The target is a putative outer membrane protein from Shewanella.

Target sequence: MKKLSIVALAVLSLTASAYASAETDRVGAYVGGQIGAFSADVEGDSESGQSYGAYGGYNFNEWFGLEGTIYLTNDFVDNEYASVNAASFSVAPKFTLVLNDTFSLYGKIGLASVAVVTDTFIRDVDYQGFGLTVGAGVNAAVTDKLNIRLGYDFTSAELDSDDFGAQDIDMDLSNVTLGMHYQF

Starting nanobody, numbered sequentially along the chain: QVQLVESGGGSVQAGGSLRLSCAASGNVSSIAGMGWFRQAPGKEREGVAALNTENGSTYYADSVKGRFTVSLDNAKNTVYLQMNSLKPEDTALYYCAADLSPSYRRNIFDAGDYYWGQGTQVTVSA

Predicted structure:
């Protein structure tokens, strides 16, 4: 099973590197891009798609920073008469545990603004709202300035529409991301 | 539930006019938009005209713009399609469709899941 072998090698690489000493300097600003596997859940129904976005922030010290993230999705619902896509913008405090010169773990918790666009022949319905977002992941410093990371973000949002009579909907957004950023 | 009944189809010579009607019944308060679609033999069903019943906005496919007019009679819950300057290319089975308000759909992922009428035939001879 090729996928299991790759995951096992990745896990072994991470554990072997955890004992390396010395700190990497991650203080300061950073900016990068990400792609991801996206999933949205409404009332137990879910749809999956792809996401792409950007993130950046400022690490005030080795363990604490502030990060902003924006991502867009493909049309993760796309049928003969309609398409649905989403966008998210979030700001989150980020907490980092440095493991060695290469690897660190991070967690973040913050607020997200979420928009969902439904585009149909008869009419469009847009939803907007806010939610709580949490995230966690693993960062690898490939060079002194270049970082790659694997992350998971979860957002629970309440969305409403300006449509007359529309009810608020509760939507859970999941995003498994692969990112790359430059540390200034 | 919403039920739609089309009427007004028939045969006409090129350059003529027809007026289609679509009467909605049942839970009509759940309707947020209504539209007309058509399907010619061997072709996919295509959108022709639409009306947002909440704000009155209309949309027309390029092939019918300037010739067709969609309108709504709120008192009768009936949408009309006035078809002028008909061409043989307009020959098709015309369907009425209703779009429900989001609060009456199961969830956001059901976008584009319209209620459909049975269709009414329009035939335009050269």
């Amino acid at each position: 099973m090729k996928k299991l072998s790759i995951v096992a090698l990745a896990v072994l690489s991470l554990t072997a590197s955890a004992y390396a000493s010395a700190e990497t300097d991650r203080v300061g600003a950073y900016v990068g891009g990400q792609i991801g596997a996206f999933s949205a859940d409404v009332e137990g129904d879910s749809e999956s798609g792809q996401s792409y976005g950007a993130y950046g922030g400022y690490n005030f010290n080795e363990w604490f920073g502030l990060e902003g993230t924006i991502y867009l999705t493909n049309d993760f619902v796309d049928n003969e008469y309609a398409s649905v896509n989403a966008a998210s913008f979030s700001v989150a405090p980020k907490f980092t545990l440095v493991l060695n010169d290469t690897f660190s773990l991070y967690g973040k918790i913050g607020l997200a603004s979420v928009a969902v666009v439904t585009d149909t022949f008869i009419r469009d319905v847009d939803y907007q709202g806010f939610g709580l977002t949490v995230g966690a992941g693993v960062n690898a410093a490939v060079t002194d300035k270049l970082n790659i990371r694997l992350g998971y973000d979860f957002t629970s949002a309440e969305l409403d529409s300006d449509d007359f009579g529309a009810q608020d909907i509760d939507m859970d957004l999941s995003n498994v991301t692969l990112g790359m950023h430059y540390q200034f | 539930q919403v039920q739609l009944v089309e009427s007004g189809g028939g045969s006409v010579q090129a350059g003529g006019s027809l007026r289609l009607s679509c009467a909605a019944s049942g839970n009509v308060s759940s309707i947020a938009g209504m539209g007309w679609f058509r399907q010619a033999p061997g072709k996919e069903r295509e959108g022709v005209a639409a009306l947002n019943t909440e704000n009155g906005s209309t949309y027309y496919a390029d092939s019918v713009k300037g010739r067709f007019t969609v309108s709504l009679d709120n008192a009768k819950n009936t949408v009309y399609l006035q078809m002028n300057s008909l061409k043989p290319e307009d020959t098709a089975l015309y369907y009425c469709a209703a779009d429900l308000s989001p609060s009456y759909r199961r969830n956001i992922f059901d976008a584009g899941d319209y209620y459909w009428g049975q269709g009414t035939q329009v035939t335009v001879s050269a």

All structures and effects on binding described here come from computation, not from experiment.

M34V + D99E gives a predicted gain over the starting design. In the binder's CDR3, D99 lies against target I122 and forms a salt bridge with R123. The longer E99 gives up that bridge but hydrogen-bonds to target T120 while touching I122 and R123, and binder E54 now pairs with R123. Position 34 in CDR1 only grazes I122 either way, so the glutamate's reach is the likelier, though unisolated, cause. This variant becomes the template.

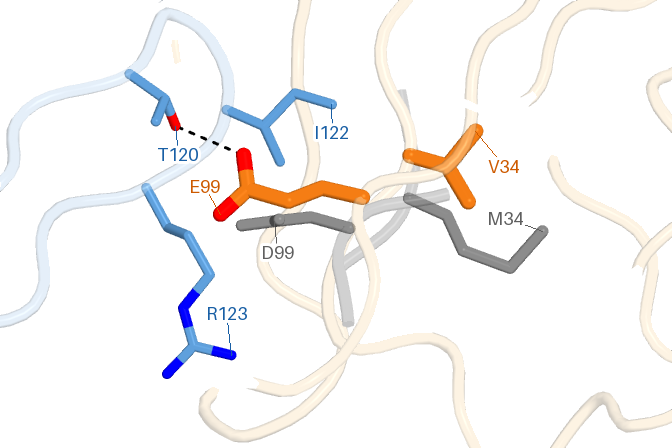
D99E and M34V beside target T120, I122 and R123, with old side chains gray, new ones orange and target residues blue. These views use one predicted model apiece and draw its polar contacts as dashes; the text goes by what most predictions agree on, which may be fewer bonds.

T53L + E54D, in CDR2, leaves predicted binding essentially unchanged. Position 53 has no stable contact with either side chain. The shorter D54 stays against target F164 and hydrogen-bonds to its backbone, but loses the R123 salt bridge and sits near the like-charged D163. These effects may cancel, and the template is kept.

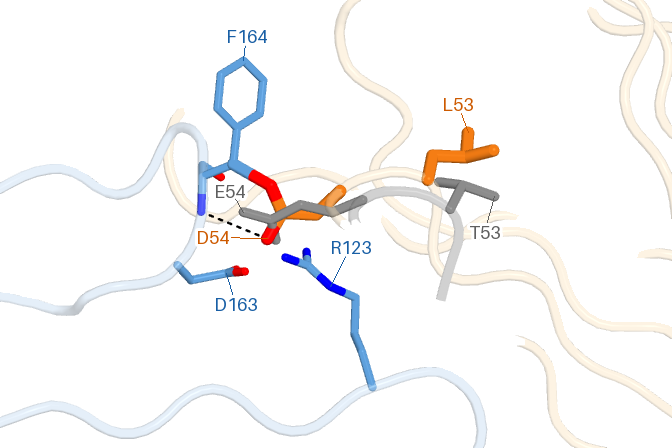
E54D and T53L with target R123, D163 and F164.

A32E + S101H + I108S + A111W produces a predicted loss. Binder E32 adds a salt bridge to target R123 as E54 loses its own, H101 reaches Q167, and W111 spreads over V84, T118, T120 and Y127. However, S108 abandons the hydrophobic patch of target Y127, I169 and M171 that isoleucine covers, contacting V42 and D45 instead. Uncovering that patch plausibly outweighs the additions.

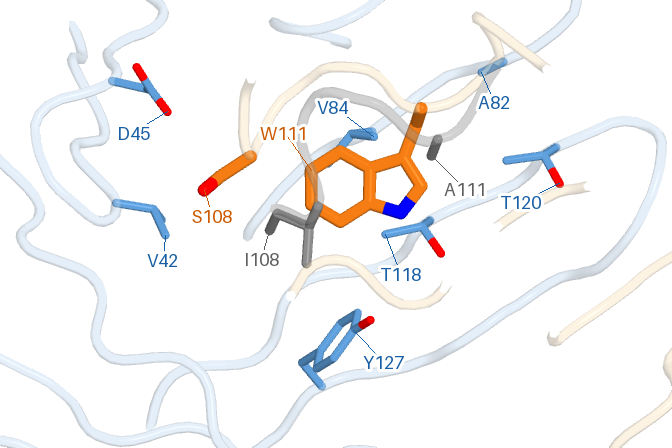
A111W and I108S with target V42, D45, V84, T118, T120 and Y127.

A predicted loss also follows S101T + F109I. Binder F109 lies across target A40, V42, D45, S46, E47 and V77, whereas I109 no longer reaches A40 or V42. Branching close to the backbone may suit this broad strand surface poorly. T101 also loses the serine's faint contact with F164 and G165, so either replacement could contribute.

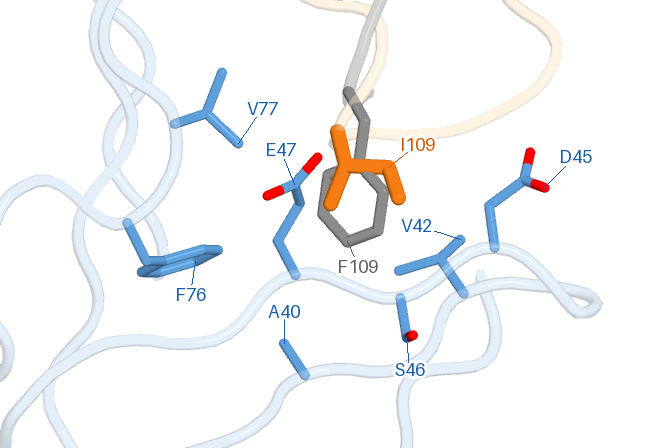
F109I with target A40, V42, D45, S46, E47, F76 and V77.

For G35A + F109R, the predicted loss is large. No reliable complex is obtained, so only the old contacts can guide interpretation. Arginine might seem to complement target D45 and E47, but it would put a charge against the nonpolar A40, V42 and V77. Alanine adds bulk where binder G35 lies close to target I122. Either could be disruptive.

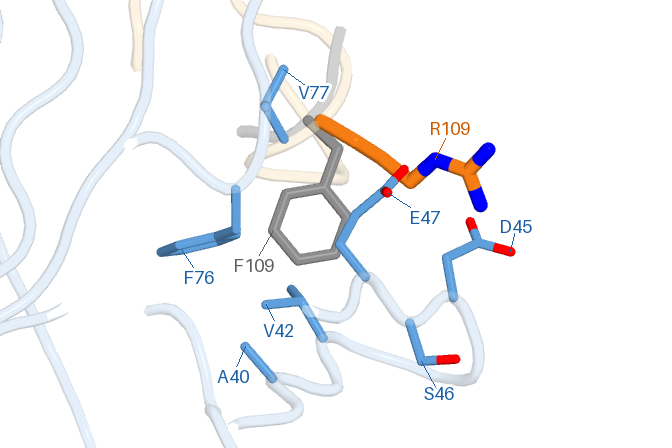
F109R with target A40, V42, D45, S46, E47, F76 and V77.

A32G + P102L is neutral for predicted binding. G32 in CDR1 exchanges the alanine's contact with target R123 for a backbone hydrogen bond to it. L102 extends the proline's contact with A166 to R123, V125 and G165, and binder E99 gains a salt bridge with R123. The contacts do not explain why this richer interface brings no benefit, and the template stays.

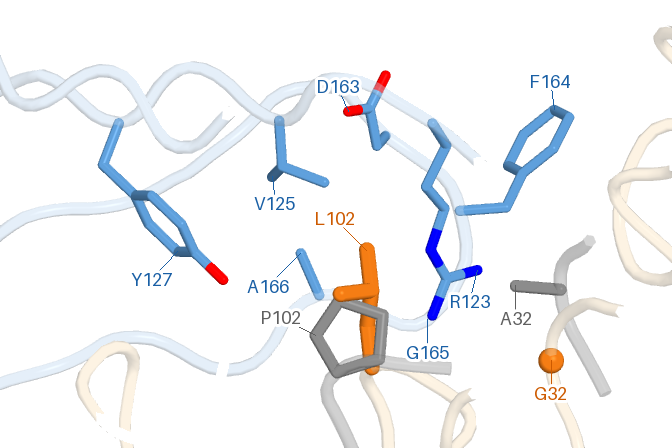
P102L and A32G with target R123, V125, G165 and A166.

G33V + Y114F results in a large predicted loss. The complex cannot be modelled with confidence. In the template, binder G33 just brushes target I122, and Y114 rests against Y81 and I122. Phenylalanine preserves the ring, whereas valine adds a branched side chain where there was none. Crowding or distortion of CDR1 is therefore the more plausible cause, although the pair is not separated.

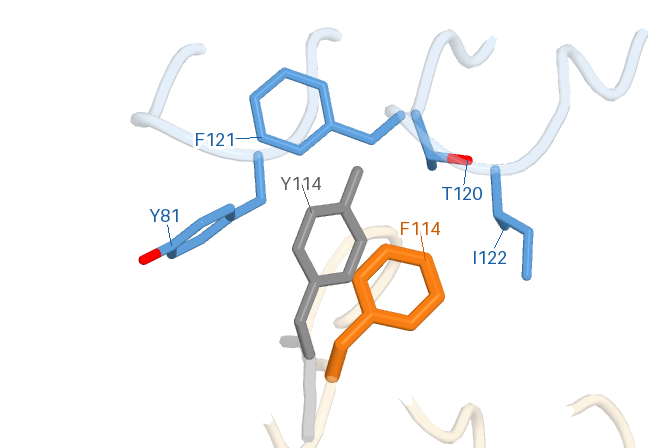
Y114F with target Y81, T120, F121 and I122.

A32G + E54D + S103R + F109L yields a predicted gain. Binder G32, D54 and N52 now converge on target R123, through a backbone hydrogen bond, a salt bridge and a further hydrogen bond, respectively. R103 trades the serine's hydrogen bonds with G165 for contact with F164. Unlike isoleucine, L109 retains A40 and V42, and it adds D41 and F76 while releasing D45 and V77, suggesting that this site does not need an aromatic ring. No replacement can be credited alone, and all four enter the template.

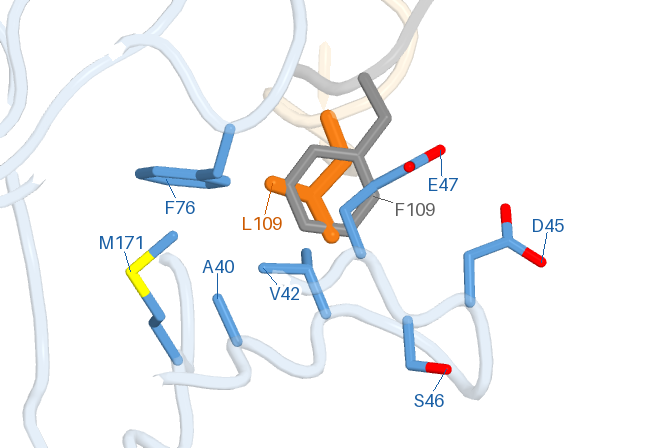
F109L with target A40, V42, D45, S46, E47 and F76.

With G35N + Y59F comes a predicted loss. Binder N35 makes only marginal contact with target F121 and I122, while F59 in CDR2 shifts from F121 to I122 and binder A50 loses I122. A polar amide beside these hydrophobic residues, or removal of the tyrosine hydroxyl, may unsettle their fit against the nanobody.

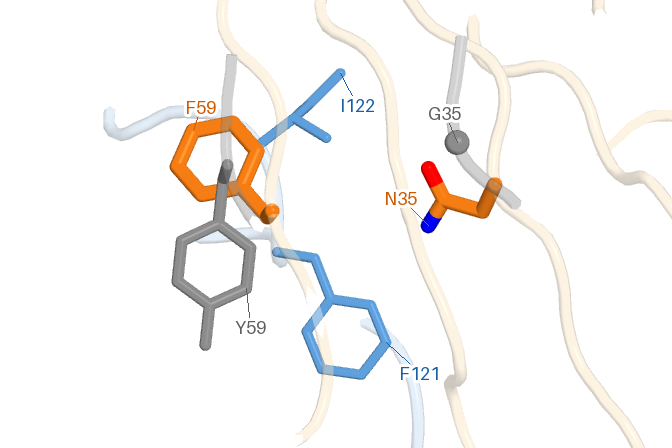
Y59F and G35N with target F121 and I122.

G32R + E99V + S101T + Y114V causes a large predicted loss. No dependable binding mode emerges, and several explanations are possible. Binder R32 would bring positive charge next to target R123, V99 cannot make the glutamate's hydrogen bond to T120, and V114 lacks the ring that covers Y81 and I122. Position 101 has little contact to lose.

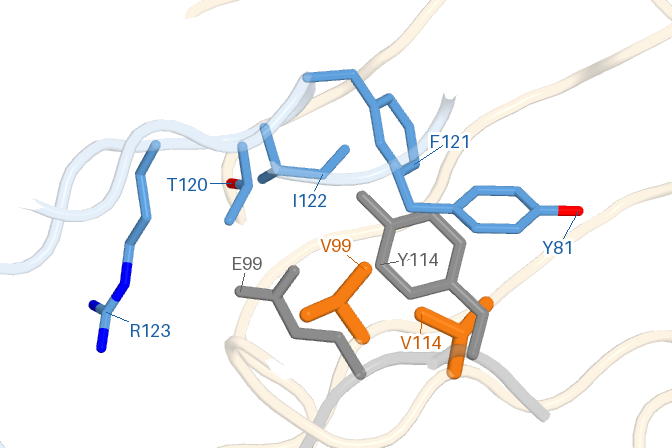
E99V and Y114V with target Y81, T120, F121, I122 and R123.

N52S + I108V registers as a predicted loss. Both replacements shorten a contacting binder side chain. S52 loses the asparagine's hydrogen bond to target R123, and V108 keeps Y127 and I169 but falls short of V116 and M171. Together with the earlier I108S, this suggests that the patch needs a full-sized hydrophobic residue, though neither variant tests position 108 alone.

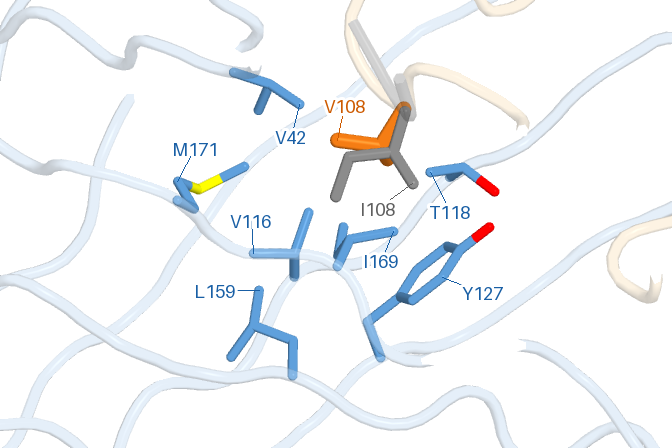
I108V with target V116, Y127, I169 and M171.

Y104V + D110H brings a predicted gain. Neither original CDR3 residue has a persistent target contact. H110 now hydrogen-bonds to target D45, binder N107 gains a hydrogen bond to the V42 backbone, and V104 merely skims Q167. Exchanging a negative charge for a hydrogen-bond donor beside an acidic strand is a plausible explanation. Both replacements are carried forward.

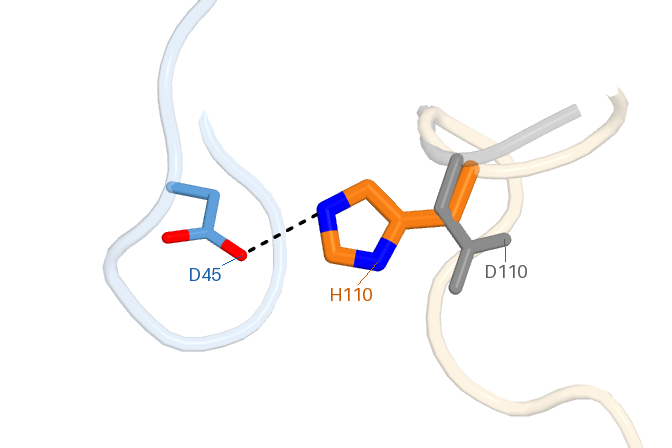
D110H with target D45.

G32F + Y59I leads to a large predicted loss. Binder F32 touches target R123 and F164 but lacks the glycine's backbone hydrogen bond to R123, and I59 retains little of the tyrosine's contact with F121. Binder P102 also loses R123, V125 and its hydrogen bond to Q167. The new ring may displace CDR3 while the smaller residue at 59 leaves F121 poorly supported.

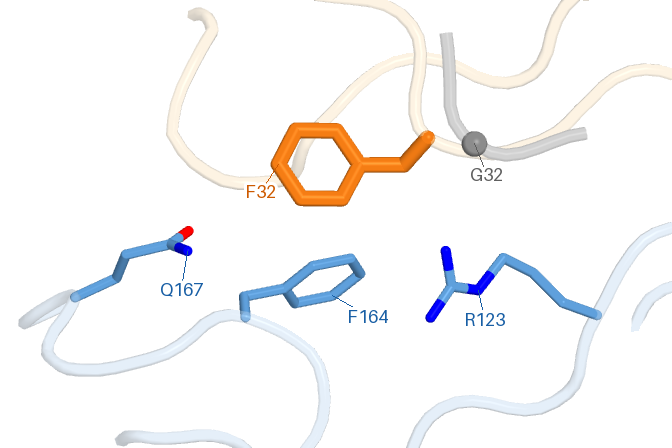
G32F with target R123, F164 and Q167.

The predicted loss is large for G35A + L51V + A97L + R106Y. Binder R106 hydrogen-bonds to the backbone of target Q167 and D168, whereas Y106 only grazes I169. A35 now meets F121 and I122, L97 meets Y81, and position 51 remains peripheral, but binder A50 loses I122. The missing arginine bonds and crowding near I122 are both candidates. As G35A also accompanied F109R, that earlier loss cannot be assigned to position 109 alone.

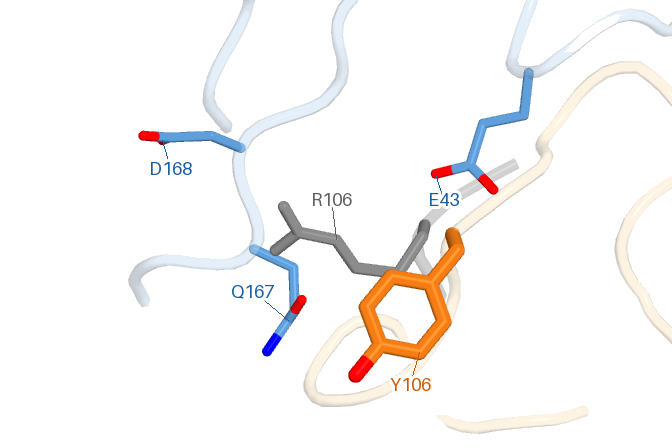
R106Y with target E43, Q167 and D168.

R103D + V104T + R105F + G112S incurs a large predicted loss. The variant has no trustworthy modelled complex. In the template, binder R103 contacts target F164, while the other replaced residues touch the target only lightly. Removing two arginines and adding an aspartate makes CDR3 much more negative near target D163 and D168, which may be repulsive. Losing G112 could also restrict the loop's shape.

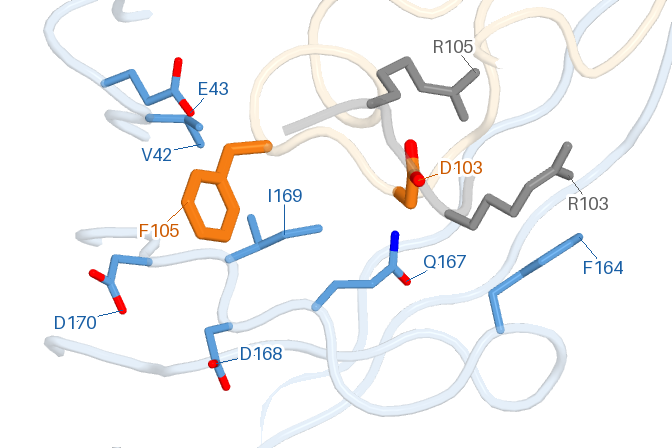
R105F and R103D, laid onto the template's pose, with target E43, F164, Q167, D168 and I169.

A97D + R106Q shows a predicted loss. Binder D97 loses the alanine's slight contact with target I122, and Q106 does not reproduce the arginine's hydrogen bonds to the Q167 and D168 backbone. Binder L109 also loses F76. As with R106Y, the result is consistent with a need for a long, positively charged donor at 106, although the new acid at 97 may contribute.

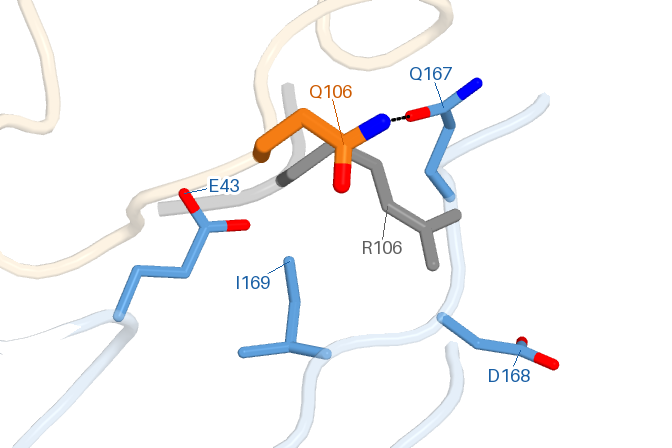
R106Q with target E43, Q167, D168 and I169.

From N52H + D54Q, a large loss is predicted. Binder H52 still hydrogen-bonds to target R123, but the neutral Q54 loses both the R123 salt bridge and the contact with F164. Since aspartate and glutamate have each served at 54, negative charge appears to matter more than length, though the histidine's bulk may also carry a cost.

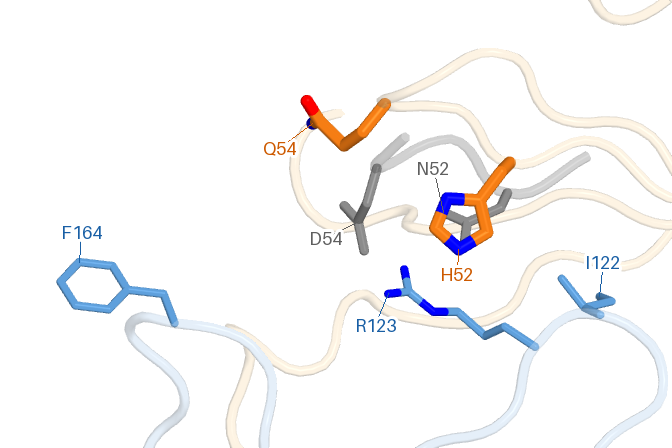
N52H and D54Q with target I122, R123 and F164.

D113E + Y114F delivers a predicted gain. Binder position 113 makes no lasting target contact in either form. F114 gives up the tyrosine's hydrogen bond to the target F121 backbone, keeps Y81 and I122, and adds T120, perhaps because the ring settles differently without its hydroxyl. Tolerance of Y114F here points to G33V as the likelier cause of the earlier loss. Both replacements are retained.

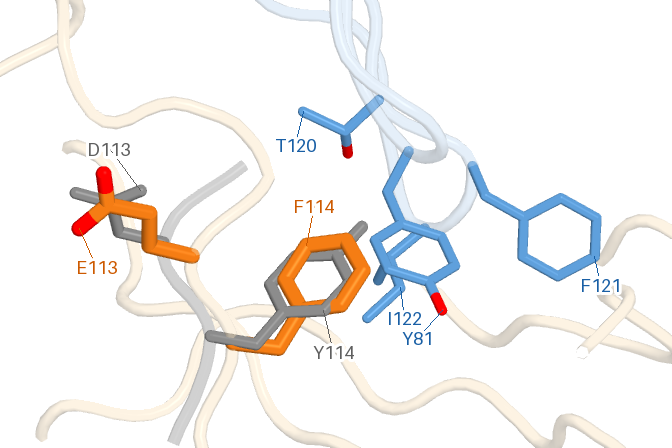
Y114F and D113E with target Y81, T120, F121 and I122.

This last template is the best design overall, with a confidently modelled interface and a large predicted gain over the start. It carries A32G + M34V + E54D + D99E + S103R + Y104V + F109L + D110H + D113E + Y114F.

Final nanobody: QVQLVESGGGSVQAGGSLRLSCAASGNVSSIGGVGWFRQAPGKEREGVAALNTDNGSTYYADSVKGRFTVSLDNAKNTVYLQMNSLKPEDTALYYCAAELSPRVRRNILHAGEFYWGQGTQVTVSA

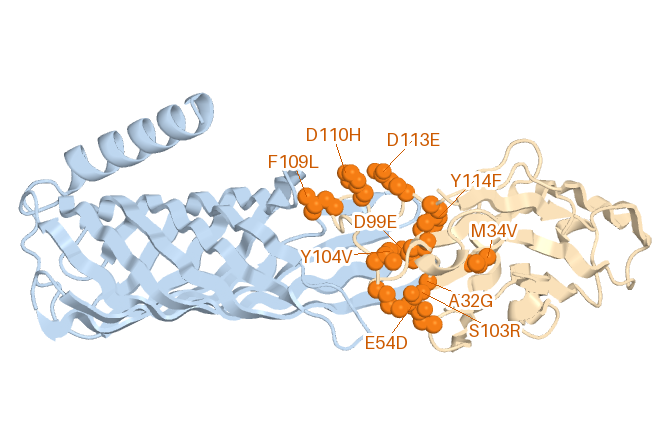
The final complex, with the target pale blue, the binder pale orange and side chains that differ from the start as orange spheres.

The predictions favor a binder that covers three hydrophobic areas of this target. Target Y81, F121 and I122 are met by binder F37, A50, Y59, F114 and W116, with rings preferred at 59 and 114. Target Y127, I169 and M171 suit isoleucine at 108, and the surface around A40, V42 and F76 suits leucine or phenylalanine at 109.

Around these areas, the predictions favor matched polar partners: G32, N52 and an acid at 54 for target R123, glutamate at 99 for T120, and N107 and H110 for D45. Binder P102 and R103 hold the target loop around Q167, and arginine is preferred at 106. Because replacements were always combined, these preferences remain inferences. The changes to avoid are added bulk at binder 33 and 35, large residues at 32, smaller side chains at 108, isoleucine or a charge at 109, a neutral residue at 54, and a more negative CDR3 facing the target's acidic residues.